The target, a DUF2188 domain-containing protein from Lysobacter: MLWYYVAPFVDDKWNILFEDQPRPYVYDSQEEALKAAHEAARSYTKKHKAPSGVRTREGDRWRDDGTYGED

The starting design, an 83-residue minibinder: GVTLPATATVKPDDDPNEVTVEIPGYPPETFDVPASKREVTLMNKKPTDDPDEYDAVIFKVVIDDDGNATAVKLKEVRQRYPR

Folding the sequences together gives this model.
């Protein structure tokens, strides 16, 4: 199962990490980054017929924010 | 900030636009910009001597109604990969 990680970036911005690499998009808020991460995970599952999920940074921990393709 | 040389290839239908931005000292990259967006904030990165960090340039791309891309550098930073 592959995970999109929504993480704080610089200047109160947020970005997304996938397969240990930061994706190039930078978001003004966690909410915008989460929206984009869910769109990416949903598209990944549809294209690859494989489960995916979204995690977001919350303090010193990751929080699961949803999954796609789990039956 | 500083204007960066940028070009866009407008794709048909709902395919993402391909935008190339020239950033001195960074590897060349092509970015996919969703067709529904006219403005995005992006970063390009390069490695440092430390495998747990990278240098990044943050820039804004605006695509006008004619398909022309404008890119403006906002900031350069050194970041670490999250643990």
């Amino acid at each position: 199962m592959l995970w999109y990680y929504v993480a704080p970036f610089v200047d109160d911005k947020w970005n997304i990490l996938f397969e240990d690499q930061p994706r190039p998009y930078v978001y003004d808020s966690q909410e915008e980054a989460l929206k984009a991460a869910h769109e990416a995970a949903r598209s990944y599952t549809k294209k690859h017929k494989a489960p995916s999920g979204v995690r977001t940074r919350e303090g010193d921990r990751w929080r699961d924010d949803g999954t796609y393709g789990e039956d | 900030g500083v204007t960066l040389p940028a070009t866009a290839t407008v794709k048909p239908d709902d395919d993402p636009n391909e935008v190339t931005v020239e950033i001195p000292g960074y590897p060349p990259e092509t970015f996919d910009v969703p067709a529904s967006k006219r403005e995005v904030t992006l970063m390009n990165k390069k490695p440092t001597d430390d495998p747990d960090e990278y240098d990044a340039v943050i820039f804004k791309v605006v695509i006008d109604d004619d398909g022309n891309a404008t890119a403006v550098k906002l900031k350069e930073v050194r970041q670490r990969y999250p643990r």

The site lay along a target strand and the loop leading into it. Binder T41 and M43 made backbone hydrogen bonds with target V26 and P24, while binder side chains gathered around target F9 and P22. Farther out, the binder met the target's acidic D11, and its tail reached target L17, R57 and W62. All structures and binding outcomes here are predictions from a computed interface, not measurements. Each variant was built on the best design so far, called the parent.

The first variant, K75R, changed a binder lysine that lay against target D11 and formed a salt bridge with it. In predicted binding it roughly matched the parent, and it was not kept. Arginine preserved the salt bridge, suggesting that either positive side chain could serve.

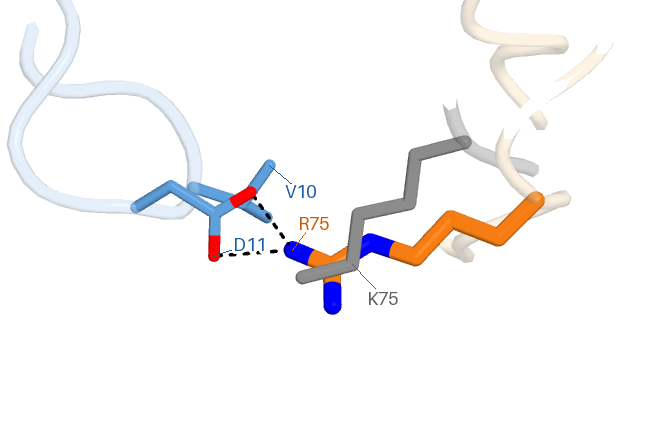
K75R beside target V10 and D11, with the old side chain in gray, the new one in orange and target residues in blue. Throughout, dashed lines are the polar contacts of just the one model drawn; a bond that most other predictions lack is treated as absent in the text.

K45Q replaced a binder strand lysine that hydrogen-bonded to target Q21 and rested on target P22. Against the parent, it was predicted to lose heavily on binding. No reliable bound structure emerged, so there were no contacts to inspect. Glutamine can still hydrogen-bond, which hints that lysine's charge or reach mattered.

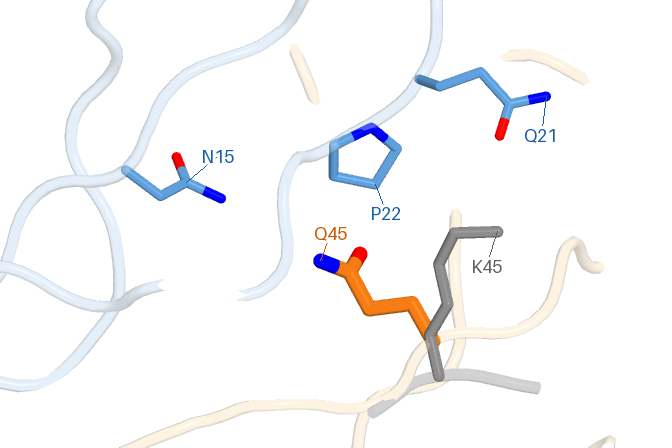
K45Q with target N15, Q21 and P22.

Next came D32F, M43A and K75R together. Binder D32 had made a backbone hydrogen bond to target Y25, M43 had nestled among target F9, P22, P24 and V26, and K75 had paired with target D11. With these mutations present, modelled binding appeared greatly diminished, and the binder's placement became uncertain. Since K75R alone was neutral, suspicion fell on the other two. Alanine may have left a central hollow, but its effect was not isolated.

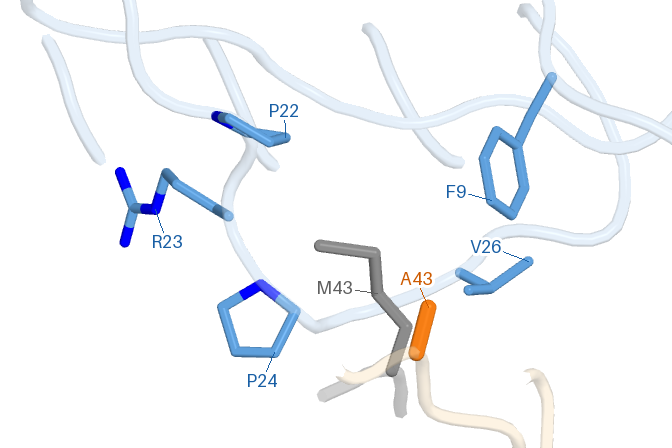
M43A among target F9, P22, R23, P24 and V26.

Y81R swapped a tyrosine in the binder's tail that leaned on target P22. What it did, basically, was reduce predicted binding. The arginine hydrogen-bonded to the backbone of target D20 instead. Perhaps that bond did not repay the cost of pinning down a long, charged side chain that is comfortable in water.

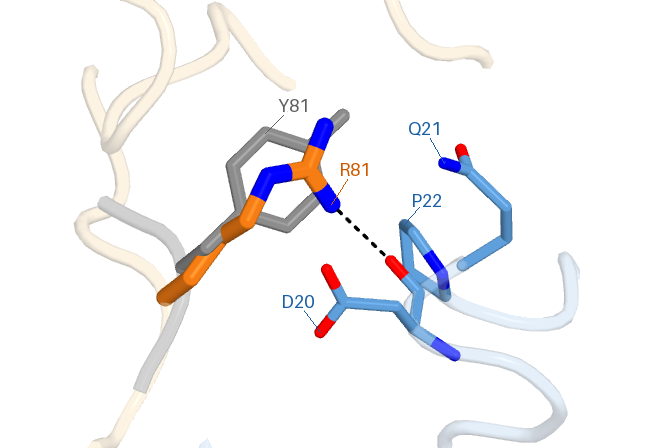
Y81R near target D20, Q21 and P22.

M43F put an aromatic ring in place of the binder methionine between target F9, P22, P24 and V26. Once it was introduced, the design became a weaker binder in the model. Phenylalanine retained those contacts and added target R23, while binder F31 shifted from target P24 to Y25, and binder E29 and A56 picked up target P24 and F9. The rigid ring may have forced an awkward adjustment, despite the extra contacts.

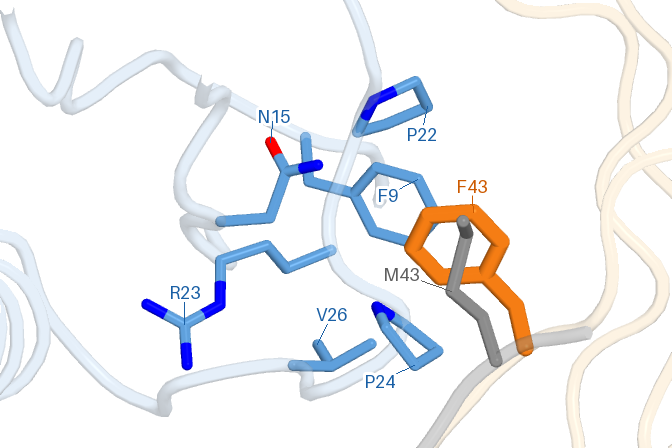
M43F with target F9, N15, P22, R23, P24 and V26.

Y54E changed a binder strand tyrosine that sat against target P22. It underperformed the parent by a wide margin in computed binding, with no dependable complex. Aromatic rings stack well on proline, and a charged glutamate was probably a poor substitute for that flat surface.

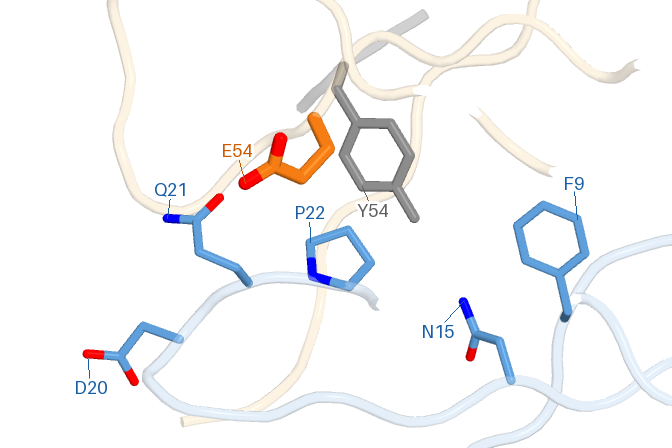
Y54E with target F9, N15, D20, Q21 and P22.

Another variant combined M43R, I58F and R83I. It altered the binder's central methionine, an isoleucine touching target F9, and the terminal arginine, which had a backbone hydrogen bond to target R57. The predicted result was a large loss to the parent, and the binder could not be placed with confidence. Burying a charge or crowding target F9 could explain this, though the mutations could not be judged separately.

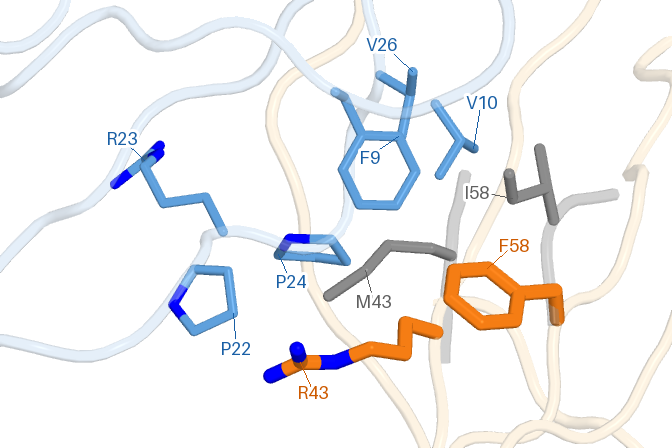
M43R and I58F with target F9, V10, P22, R23, P24 and V26.

Y81V returned to the binder's tail tyrosine on target P22. In its presence, predicted binding appeared essentially unaffected, and the parent stayed. Valine only grazed target D20, and binder V77 lost its contact with target V10. Evidently the ring was dispensable, so the earlier trouble with Y81R more likely came from adding arginine than from removing tyrosine.

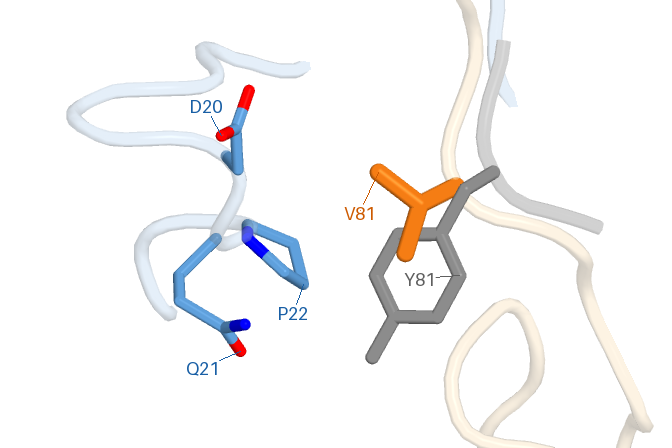
Y81V near target D20, Q21 and P22.

K45Q then reappeared alongside V77A and Q79E. Binder K45 had engaged target Q21 and P22, V77 had touched target V10, and Q79 had lain against target F9. What the set did was lower predicted binding. Binder Q45 and E79 held the old contacts, but A77 hardly reached target V10, and binder M43 lost its packing against target P24 and V26. Both K45Q and Q79E made the binder more negative, which may be unwelcome near target D11 and D20. The contacts did not explain why the drop was milder than with K45Q alone.

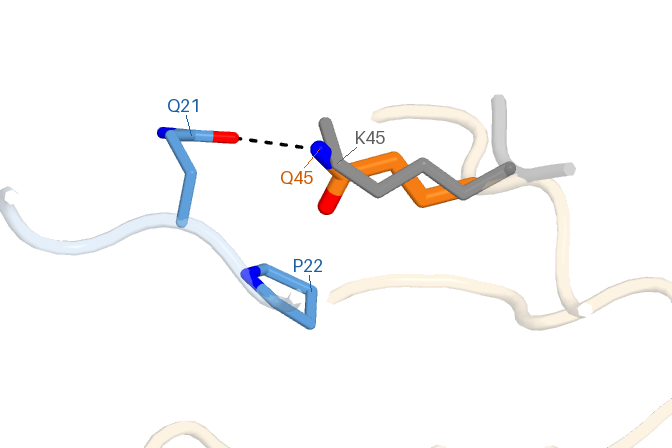
K45Q beside target Q21 and P22.

I58T altered the binder strand isoleucine that pressed on target F9. With it introduced, the design was expected to be a far weaker binder, and no convincing bound arrangement was found. Threonine is smaller and more polar, so it probably covered the target's hydrophobic ring poorly.

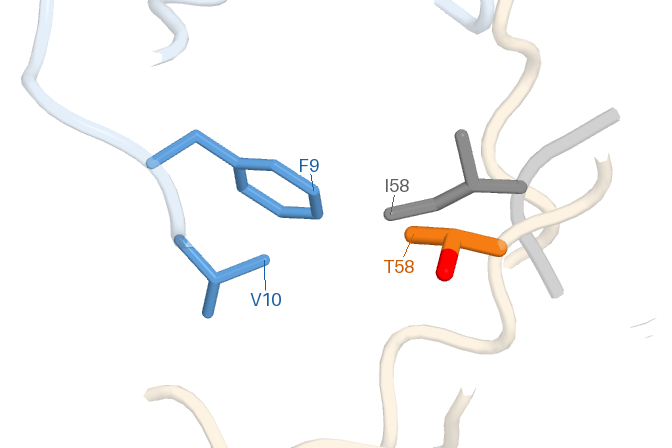
I58T beside target F9 and V10.

V77T exchanged the binder strand valine touching target V10 for a similarly shaped residue bearing a hydroxyl. It outperformed the parent in predicted binding and became the new parent. Threonine only brushed target V10, and binder M43 no longer packed against target P24 and V26, so the contacts did not account for the gain. A polar group may simply have suited this peripheral position.

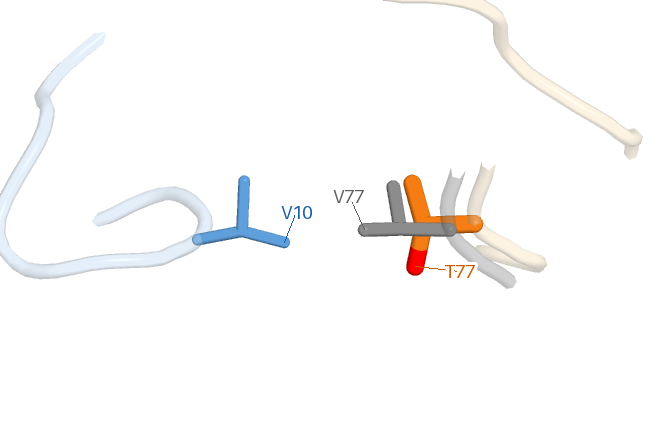
V77T beside target V10.

On that background came K75Y, Y81H and P82E. In the parent, binder K75 paired with target D11, Y81 touched target Q21 and P22, and P82 rested on target L17. The variant was predicted to lose on binding by a long way. Binder Y75 moved onto target V10, H81 had no lasting contact, and E82 stayed on target L17 while forming a salt bridge with target R57. Giving up the D11 salt bridge may have cost more than the new one returned, but any of the three mutations could have contributed.

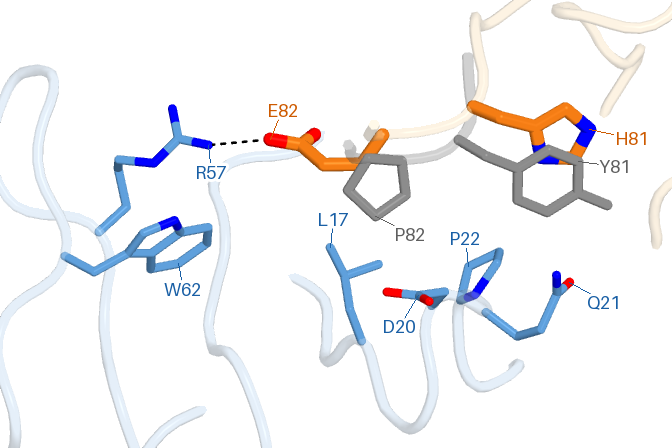
P82E and Y81H with target L17, D20, Q21, P22, R57 and W62.

M43L changed the binder methionine that now touched target F9 and P22 and still shared a backbone hydrogen bond with target P24. With leucine there, computed binding appeared sharply diminished, leaving no trustworthy complex. Leucine and phenylalanine are both hydrophobic, yet both fell short, suggesting that the spot favored methionine's slender, flexible shape.

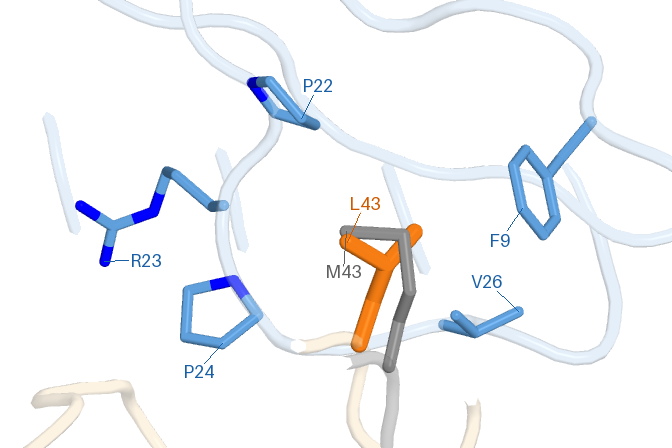
M43L among target F9, P22, R23, P24 and V26.

F31A, L42R and I58V changed binder strand residues that lay against target P24, Y25 and F9, respectively. Their combined effect was to cut predicted binding severely, and the binder found no well-defined position. Each mutation trimmed a hydrophobic side chain or replaced it with a charged one, so lost nonpolar packing was a plausible cause, with no single culprit identified.

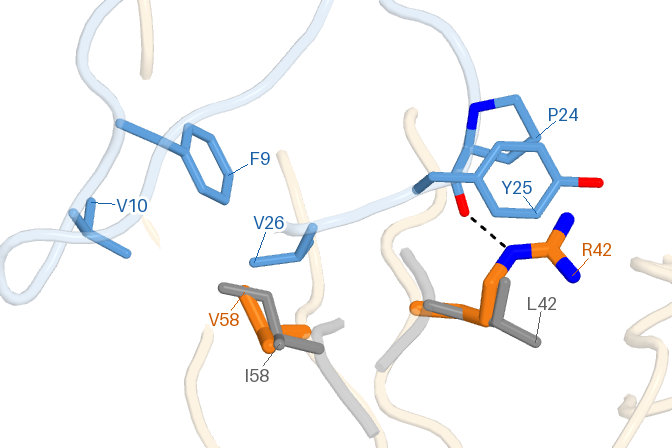
L42R and I58V with target F9, V10, P24, Y25 and V26.

V2P changed a loop valine near the binder's N-terminus that had no stable contact with the target. Once it was introduced, the design became a tighter binder in the model and took over as parent, carrying V77T with it. Proline made no stable contact either, leaving the gain unexplained at the interface. It may have stiffened the start of the chain.

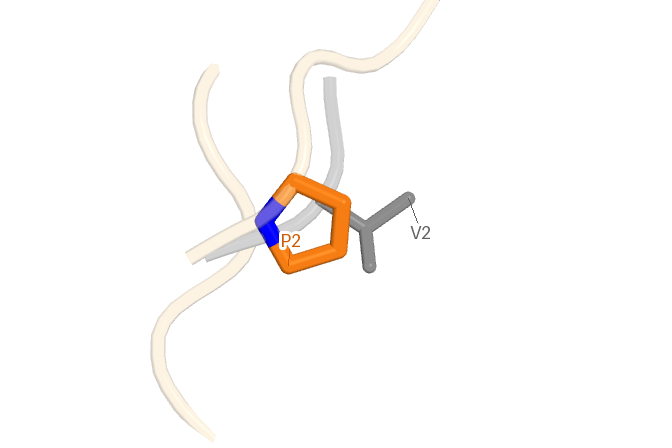
V2P on the binder, with no target residue close enough to draw.

E39G, K45R and P82L were tried together. In this parent, the binder's loop residue E39 had no regular target partner, K45 touched target P22 without its earlier hydrogen bond, and P82 lay on target L17 and D20. Against the parent, the set came out ahead in predicted binding and was kept. Binder G39 stayed out of contact, R45 hydrogen-bonded to target Q21 while holding P22, and L82 covered target L17 and W62. Binder L42 regained target P24 and binder M43 regained target P24 and V26, though binder Y81 let go of target Q21. Arginine's reach and leucine's greasy surface were plausible contributors, but none of the three mutations was tested alone.

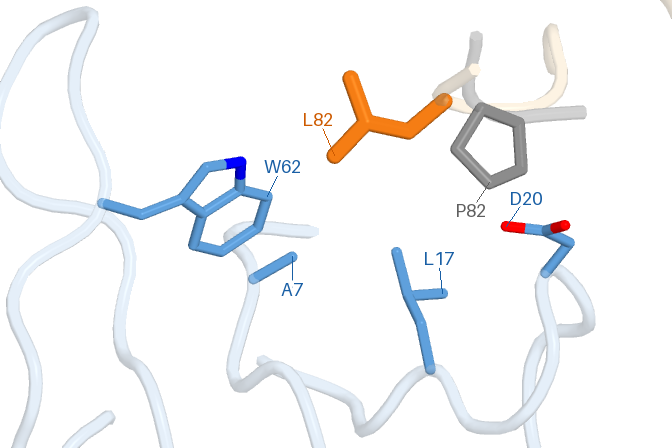
P82L with target A7, L17, D20 and W62.

That variant was the best overall. It carried V2P, E39G, K45R, V77T and P82L, and was predicted to bind far better than the start, with a confidently modelled interface.

The final design: GPTLPATATVKPDDDPNEVTVEIPGYPPETFDVPASKRGVTLMNRKPTDDPDEYDAVIFKVVIDDDGNATAVKLKETRQRYLR

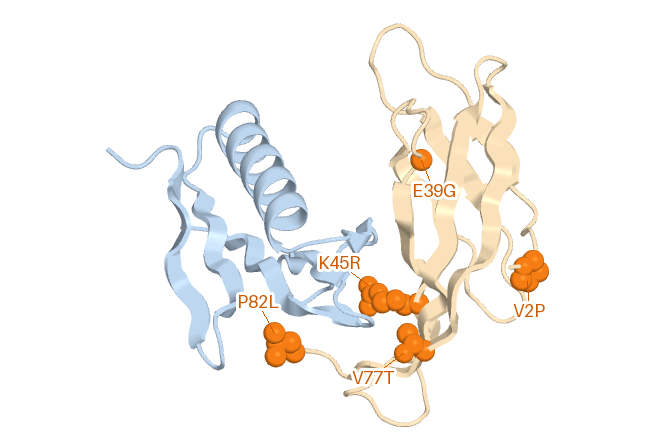
The whole final complex, with the target in pale blue, the binder in pale orange and side chains that differ from the start as orange spheres.

For this target, the predictions favored a binder that paired its backbone with target P24 and V26 through positions 43 and 41, then surrounded that pairing with well-fitted hydrophobic side chains. That meant methionine at binder position 43, tyrosine at 54 against target P22, and isoleucine at 58 against target F9. Binder F31 and L42 covered target P24 and Y25, although they were only tested in combination.

Around this core, the favored design had a long, positive side chain at binder position 45 for target Q21 and P22, another at 75 for target D11, and leucine at 82 for target L17 and W62. Threonine at binder position 77 and proline at 2 helped for unclear reasons, while 81 accepted valine but fared worse with arginine. The predictions argued against branched or aromatic replacements at binder position 43, glutamine at 45, an acid at 54 and a small polar residue at 58.